# Shaping a nanobody against an aspartyl protease

Our target was an aspartyl protease from the TACK group.

Target sequence: MGHVYASVKFANPRDIEEGRREKMVEERALVDTGATFTTVPRSLAKKLALPIMGKVTVRTASGEEALDQSYAYTEASGKSTVAPMLVSDKMDKTLLGVFTLEALGLTVDISTGKLKEAEILLL

Starting nanobody, numbered sequentially along its chain: QLQLVESGGGLVQAGGSLRLSCTASGSVDSMGWFRQGPGKEREFVAYILVRSGTTYYADSVKGRFTISRDNAKNTLYLQMNSLKSEDTAVYYCAAFVGGDPPRLVWGKGTRVTVSS

This is the structural model for those sequences.
Amino acid sequence: MGHVYASVKFANPRDIEEGRREKMVEERALVDTGATFTTVPRSLAKKLALPIMGKVTVRTASGEEALDQSYAYTEASGKSTVAPMLVSDKMDKTLLGVFTLEALGLTVDISTGKLKEAEILLL
Amino acid sequence: QLQLVESGGGLVQAGGSLRLSCTASGSVDSMGWFRQGPGKEREFVAYILVRSGTTYYADSVKGRFTISRDNAKNTLYLQMNSLKSEDTAVYYCAAFVGGDPPRLVWGKGTRVTVSS
Repeated sequence: MGHVYASVKFANPRDIEEGRREKMVEERALVDTGATFTTVPRSLAKKLALPIMGKVTVRTASGEEALDQSYAYTEASGKSTVAPMLVSDKMDKTLLGVFTLEALGLTVDISTGKLKEAEILLL
Repeated sequence: QLQLVESGGGLVQAGGSLRLSCTASGSVDSMGWFRQGPGKEREFVAYILVRSGTTYYADSVKGRFTISRDNAKNTLYLQMNSLKSEDTAVYYCAAFVGGDPPRLVWGKGTRVTVSS
């Protein structure tokens, strides 16, 4: 299976609320349906002045790691939300995780390798 | 406009328990609890995804706090057990909402004081 990428725009939610949409940053994010949280490089979080809201412990191949947590306005495929994310000092690319996809109401279309609207399950 | 109504805060002794509630007036994508202690910035406590029910916790509360949601009542809960003095804070319900514009909506907060 090849990698799935999506164009994603991120911004500080305060900038969006105050009408400063020009501060959005577009990223080509790797879609990772095996990752819970979207993870962004520290450089992007700093560029957007995102708030740091404590740490979340994640399990990696090398053990548990505590990463800083933030949240951001996130826009993809015509959908947008404010979603939590992790900030990495080690990665230089953005991973788009399942939490963000579900918050946007999106899933991966396996046949096209692109994002599509997710089917809503009623309970 | 979306409104969040919190309740359940109060004074409790260390080691005790307290349950916070937050009712949302409309549809949300995910919800969570944040808190702000004296002289500190607001910090993450717990998240829940509305569609899947998946939960996440800050390290400082993992194993002691449980976030849950009653979808029929559109109500978020935070069960806080084994409370410590460092849990003293104003606790805010937050909702992450898609739409135009997408928003992070905050409740007014409910105060929790843990006494020794």

All the structures and outcomes that follow were computed, so take them as plausible predictions that no experiment has checked.

## The CDR2 region

We began with lysine in place of the binder's Leu49, which rested against the target's Phe99 and Glu102. The prediction was essentially unchanged, so the starting design remained the incumbent, our best so far. Lysine touched Glu102 and hydrogen-bonded to its backbone but let go of Phe99, so a polar gain may have offset a hydrophobic loss.

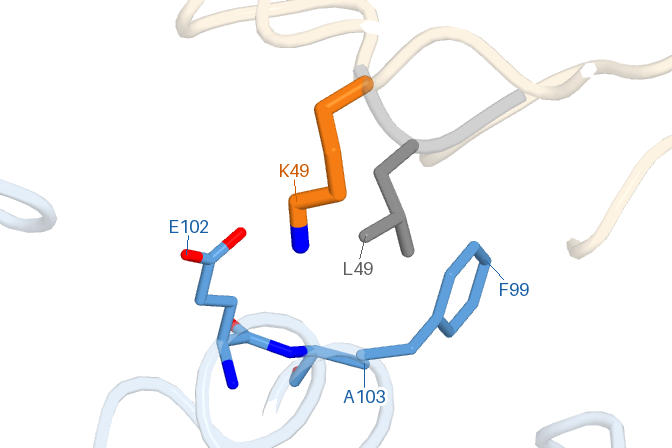
Lysine (orange) in place of binder Leu49 (gray), with target Phe99, Glu102 and Ala103 (blue). Here and below, any dashes link polar atoms that lie close in one sampled model; the discussion ignores those that don't recur across predictions.

Next came asparagine in place of the binder's Arg51, which had no consistent partner on the target. This came out level with the incumbent and was set aside. Asparagine found no partner either, and a new hydrogen bond from binder Glu41 to the backbone of target Gly54 brought no evident benefit.

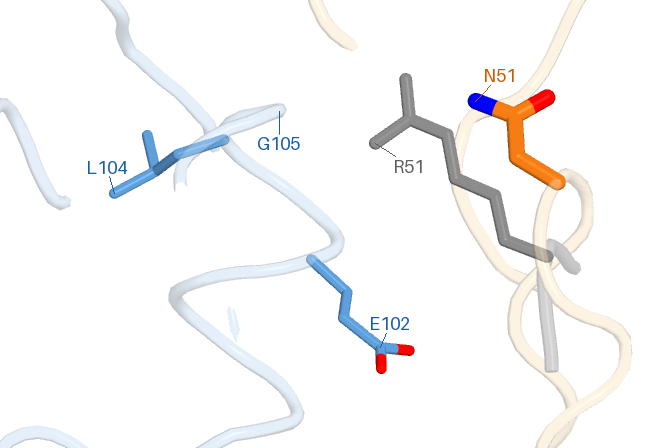
Asparagine in place of binder Arg51, with target Glu102, Leu104 and Gly105.

What about lysine in place of that same unengaged Arg51? The modelled interface held steady, and arginine stayed. Lysine also made no lasting contact, suggesting that little depended on this side chain at that stage.

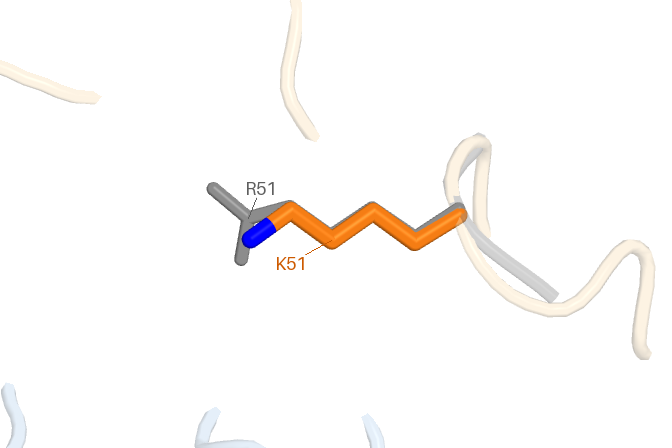
Lysine in place of binder Arg51, with the old binder laid onto the new pose and no target residue near enough to draw.

The next step put asparagine in place of the binder's Tyr47, whose ring lay against target Pro84 and Phe99. The design came out behind in the prediction. It could not be placed reliably on the target, so we had no contacts to read, but a small polar amide was probably a poor stand-in for a ring on this hydrophobic patch.

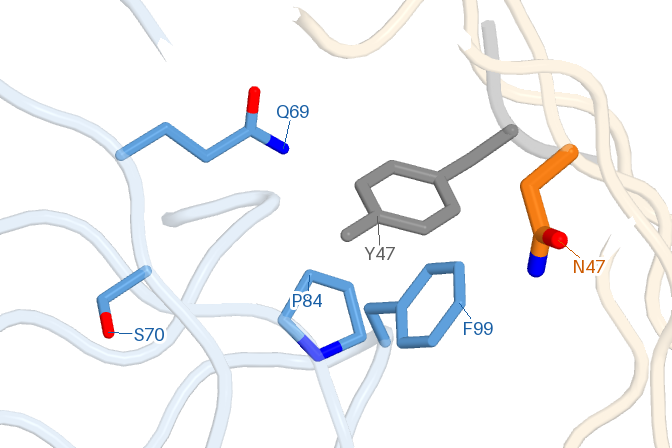
Asparagine in place of binder Tyr47, with target Gln69, Ser70, Pro84 and Phe99.

## The CDR1 and CDR3 loops

In CDR1, we tried glutamine in place of Asp29, which made no regular contact with the target. The modelled interface improved, and this became the incumbent. Gln29 formed a hydrogen bond with Thr81 on a target strand, probably because the longer, neutral side chain could reach a partner that aspartate could not.

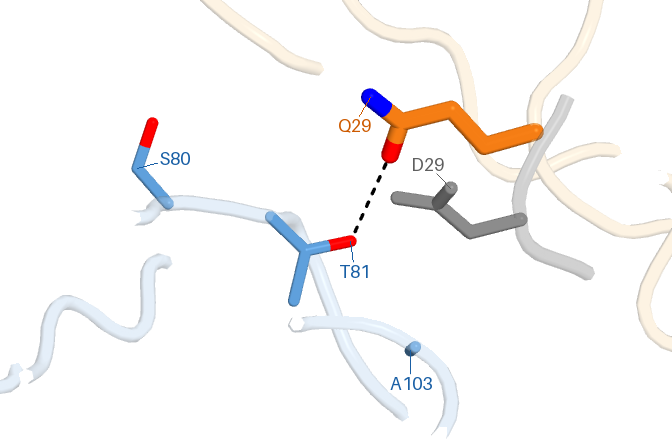
Glutamine in place of binder Asp29, with target Ser80, Thr81 and Ala103.

To that design we added leucine in place of CDR3's Pro101, which touched target Ile16. It came out far ahead in the prediction, giving an incumbent with both substitutions. Leucine lay against target Glu17, and the whole binder shifted. Binder Gln29 now nestled against target Thr81 and hydrogen-bonded to the backbone of Val82. Binder Phe96 traded target Ala83 for Tyr71, while binder Pro102 left Thr81. Removing proline's backbone constraint may have let the nanobody settle better, so the benefit need not have come from leucine's own contact.

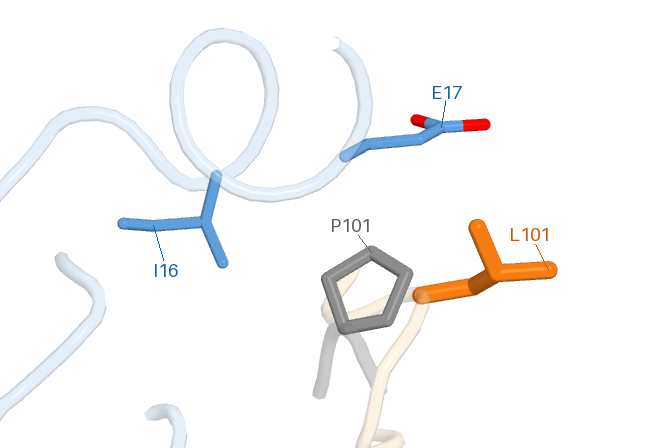
Leucine in place of binder Pro101, with target Ile16 and Glu17.

## Facing the target's helices

Then came glutamate in place of the binder's Leu49, which by now touched target Phe99, Glu102 and Ala103. This was predicted to impair binding, and leucine stayed. Glutamate lost Phe99 and brought its negative charge close to Glu102, a likely source of repulsion. Although new contacts appeared elsewhere, binder Gln29 lost its hold on the target strand.

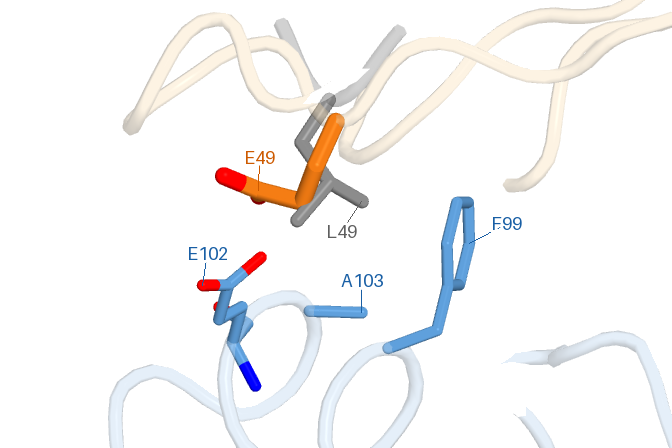
Glutamate in place of binder Leu49, with target Phe99, Glu102 and Ala103.

The binder's Pro102 sat against target Ile16, Glu17 and Tyr73. With alanine in place of Pro102, the modelled interface deteriorated. Alanine kept only Tyr73, binder Leu101 lost Glu17, and binder Gln29 lost its bond to target Val82. The proline ring probably supplied both contact surface and a useful loop shape.

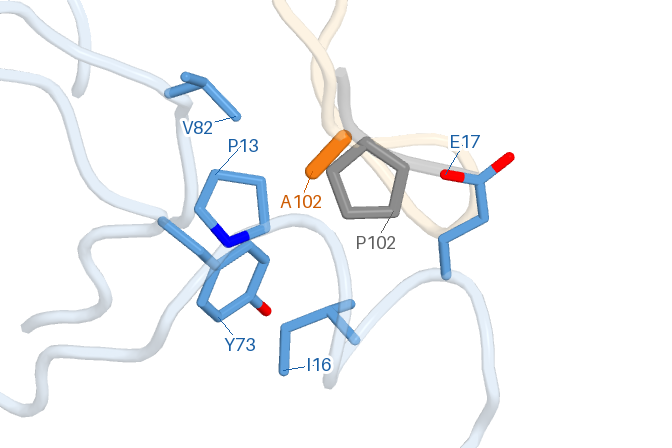
Alanine in place of binder Pro102, with target Pro13, Ile16, Glu17, Tyr73 and Val82.

We next tried arginine in place of the binder's Tyr56, which leaned on target Thr36 and Phe99. The variant fell behind the incumbent in the prediction. Arginine kept Thr36 and made a salt bridge with target Glu102, but Phe99 was lost and binder Gln29 loosened. The charge pair apparently could not repay those losses.

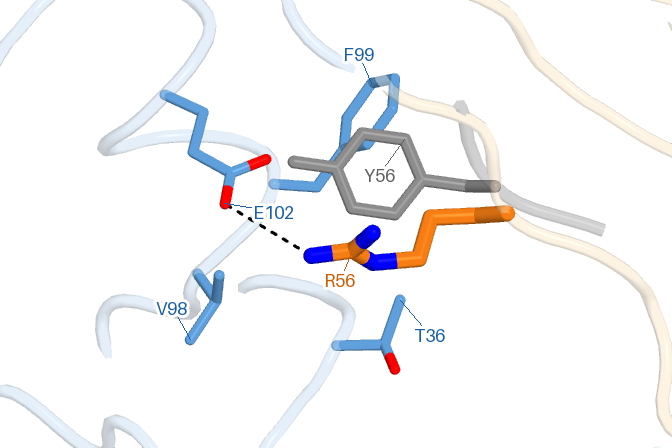
Arginine in place of binder Tyr56, with target Thr36, Val98, Phe99 and Glu102.

Back in CDR3, arginine went in place of Pro102, the neighbor of target Ile16, Glu17 and Tyr73. This was predicted to impair binding severely. No dependable bound arrangement emerged; perhaps a long, charged side chain could not fit where the compact ring had been.

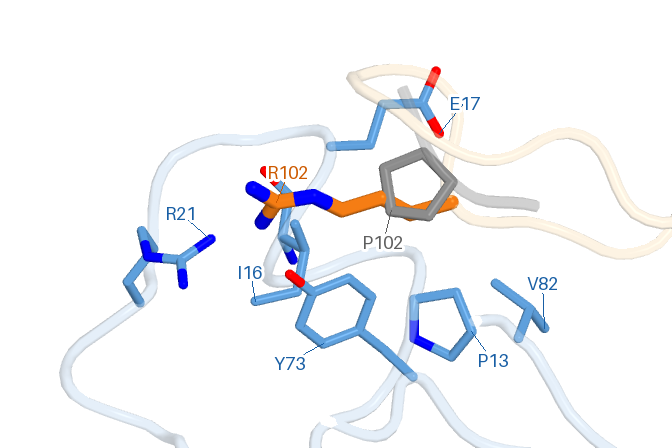
Arginine in place of binder Pro102, laid onto the earlier design's pose, with target Pro13, Ile16, Glu17, Arg21, Tyr73 and Val82.

## The hydrophobic patch around target Pro84

The following step placed tryptophan in place of the binder's Tyr47, then in contact with target Phe37, Pro84 and Phe99. The modelled interface deteriorated sharply. Tryptophan retained only Phe99, and binder Gln29 lost part of its grip, although binder Phe44 gained a backbone hydrogen bond to target Gln69. Together with the asparagine result, this suggested that the site needed a ring of about tyrosine's size.

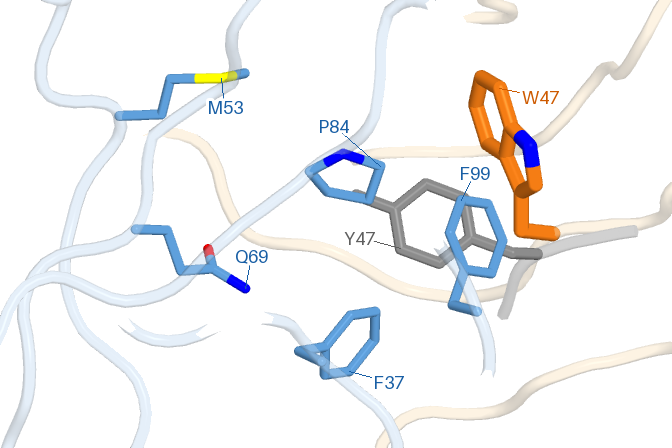
Tryptophan in place of binder Tyr47, with target Phe37, Met53, Gln69, Pro84 and Phe99.

## CDR3 beside target Ile16 and Glu17

How did leucine fare in place of the binder's Pro102, with its contacts to target Ile16, Glu17 and Tyr73? It came out behind in the prediction. Leucine kept Ile16 and Tyr73 and exchanged Glu17 for target Val82, while binder Gln29 loosened. Hydrophobic character alone seemed unable to replace proline's geometry.

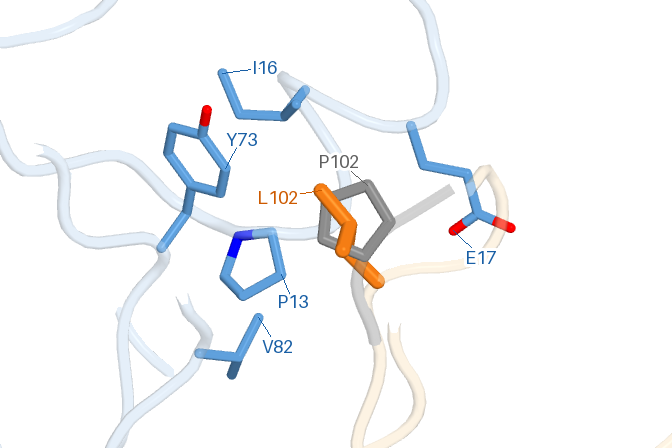
Leucine in place of binder Pro102, with target Pro13, Ile16, Glu17, Tyr73 and Val82.

One residue along, we tried glutamate in place of the binder's Arg103, which only grazed target Pro13, Glu17 and Val82. The prediction put it far behind the incumbent. The new carboxylate sat near that of Glu17, binder Phe96 lost target Tyr71, and binder Gln29 gave up contacts too. Repulsion at this lightly engaged position may have disturbed the wider interface.

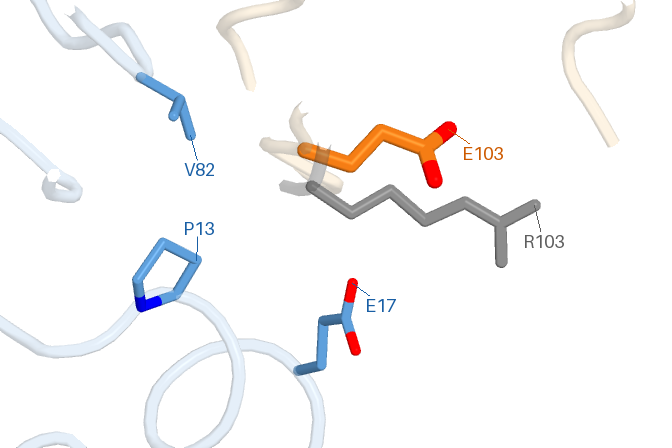
Glutamate in place of binder Arg103, with target Pro13, Glu17 and Val82.

Phenylalanine in place of the binder's Pro102 then offered an aromatic ring where proline had met target Ile16, Glu17 and Tyr73. The modelled interface deteriorated greatly, and the binder's position became uncertain. As with arginine, excess bulk and the loss of proline's constraint were plausible causes, though we had no contacts to confirm them.

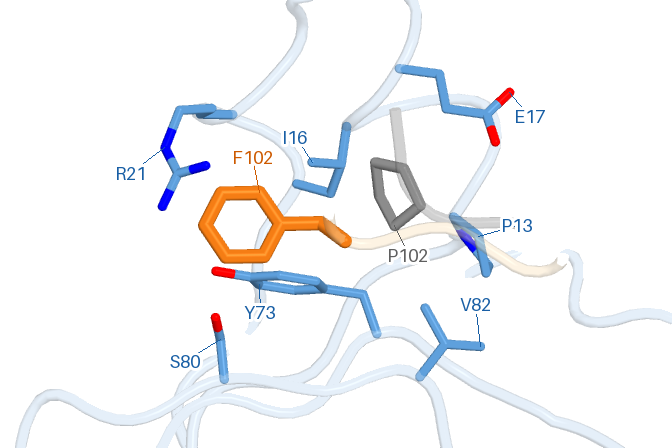
Phenylalanine in place of binder Pro102, with target Pro13, Ile16, Glu17, Arg21, Tyr73, Ser80 and Val82.

Next was lysine in place of the binder's Arg103, which brushed target Pro13, Glu17 and Val82. Predicted binding hardly changed, and the incumbent stayed. Lysine still skimmed Pro13 and Val82, although binder Gln29 lost its bond to the latter's backbone. Set beside glutamate, this suggested that charge mattered more here than exact shape.

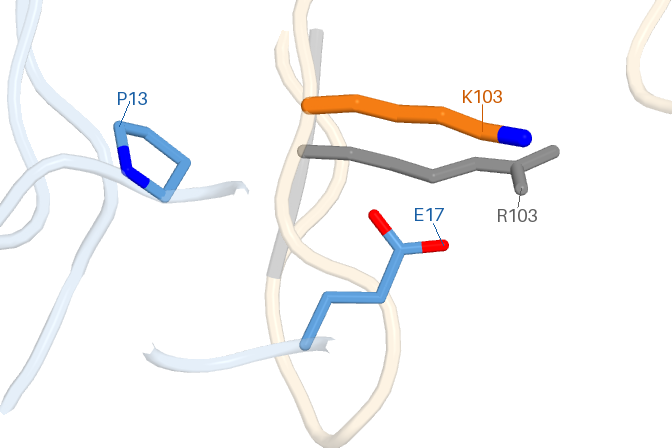
Lysine in place of binder Arg103, with target Pro13 and Glu17.

## Around target Glu102 and Thr81

In CDR2, we put glutamate in place of Ser52, which made only glancing contact with target Glu102. The substitution was predicted to impair binding. Glutamate reached target Glu102 and Ile120 only lightly, and despite small gains elsewhere, binder Gln29 lost its strand contacts. As at position 49, an acid near Glu102 was probably unwelcome.

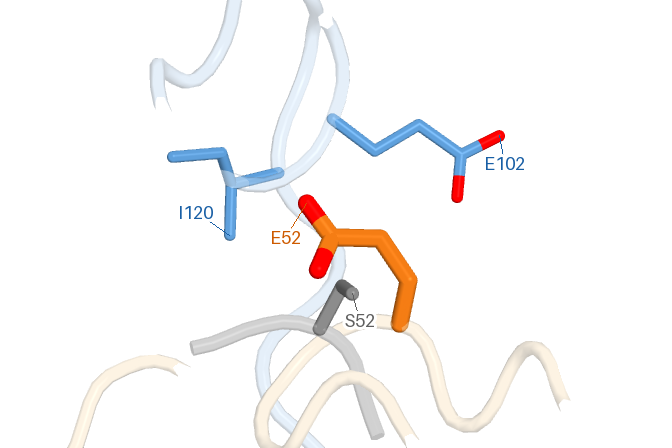
Glutamate in place of binder Ser52, with target Glu102 and Ile120.

The binder's Gln29 lay against target Thr81 and hydrogen-bonded both to it and to the backbone of Val82. With histidine in place of Gln29, the design came out behind in the prediction. Only the hydrogen bond to Thr81 survived, perhaps because the stiffer ring could not match the reach of glutamine's amide.

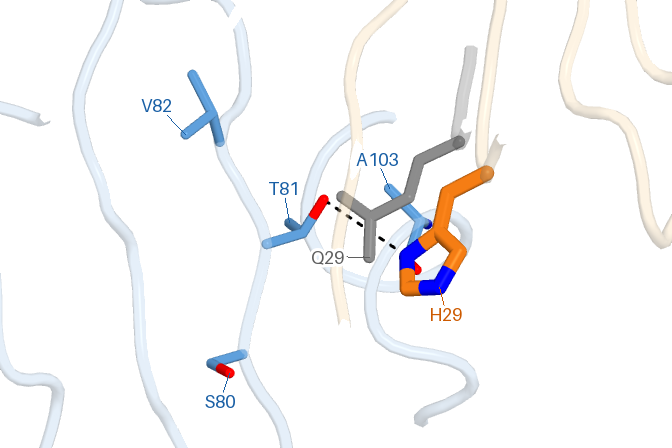
Histidine in place of binder Gln29, with target Ser80, Thr81, Val82 and Ala103.

We also tried histidine in place of the binder's Tyr56, which covered target Thr36 and Phe99. The modelled interface deteriorated. Histidine kept Thr36 and hydrogen-bonded to target Glu102 but lost Phe99, while binder Gln29 lost its bond to target Val82. Much as with arginine, giving up Phe99 for a polar contact looked like a poor trade at this position.

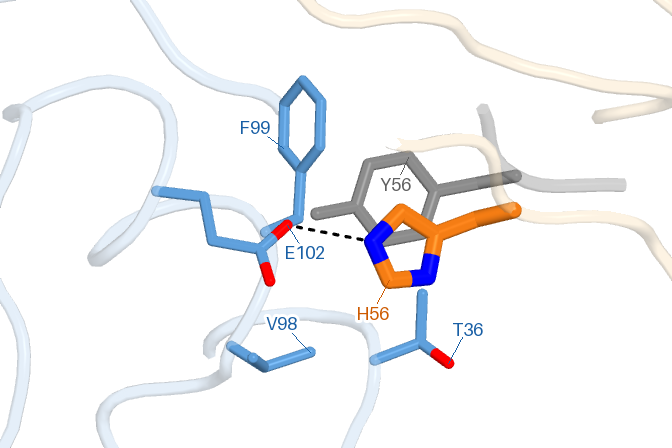
Histidine in place of binder Tyr56, with target Thr36, Val98, Phe99 and Glu102.

Then we put isoleucine in place of the binder's Leu49, which touched target Phe99, Glu102 and Ala103. This was predicted to improve binding, and it became the incumbent. Isoleucine kept the same partners, while binder Tyr56 gained target Val98. Branching nearer the backbone may have refined the fit against this helix, though the residue's own contacts did not explain the gain.

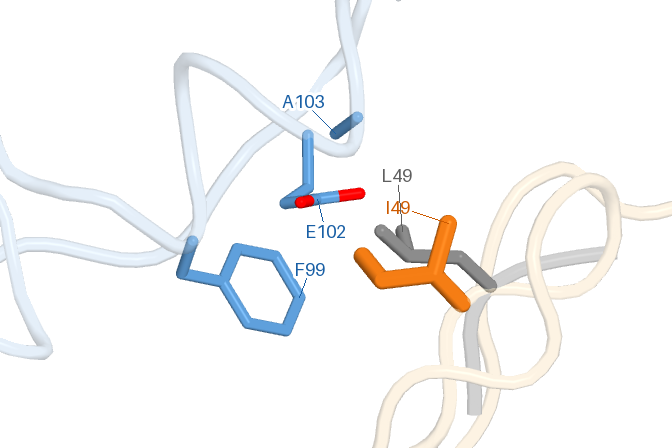
Isoleucine in place of binder Leu49, with target Phe99, Glu102 and Ala103.

## The whole interface

The best design carried glutamine in place of Asp29, isoleucine in place of Leu49 and leucine in place of Pro101. It came out far ahead of the starting nanobody in the prediction, with a confidently modelled interface.

Final sequence: QLQLVESGGGLVQAGGSLRLSCTASGSVQSMGWFRQGPGKEREFVAYIIVRSGTTYYADSVKGRFTISRDNAKNTLYLQMNSLKSEDTAVYYCAAFVGGDLPRLVWGKGTRVTVSS

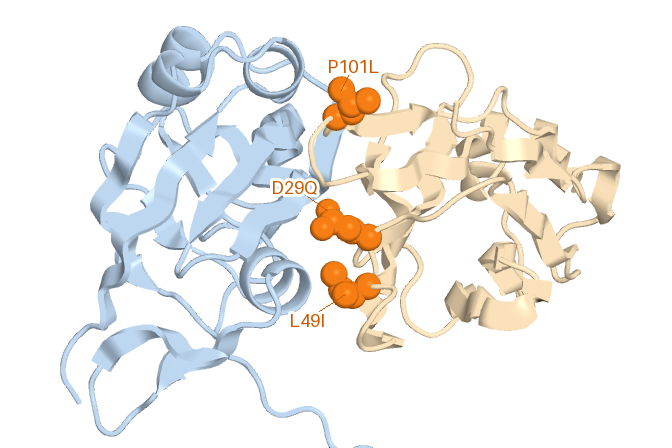
The final complex, with the target pale blue, the binder pale orange and the side chains that differ from the start as orange spheres.

So what did this target want? The predictions favored hydrophobic cover around its Phe99, supplied by binder Tyr47, Ile49 and Tyr56. A second patch, around target Met53, Val56 and Tyr71, met binder Phe34, Phe44, Phe96, Leu104 and Trp106, though no step tested those positions.

Around these patches, the predictions favored a flexible amide at binder position 29, which ended up hydrogen-bonded to target Thr81 and the backbone of Ser80. In CDR3 they preferred leucine at 101, proline at 102 and a positive charge at 103, where arginine finally formed a salt bridge with target Glu17. Binder position 51 tolerated both polar alternatives tried.

The predictions argued against acidic side chains near target Glu17 or Glu102, a much smaller or larger residue at binder position 47, and trading the ring of binder Tyr56 for a polar contact. They also favored judging each proline separately: replacing binder Pro101 brought the largest modelled gain, while every replacement tried for its neighbor Pro102 came out behind.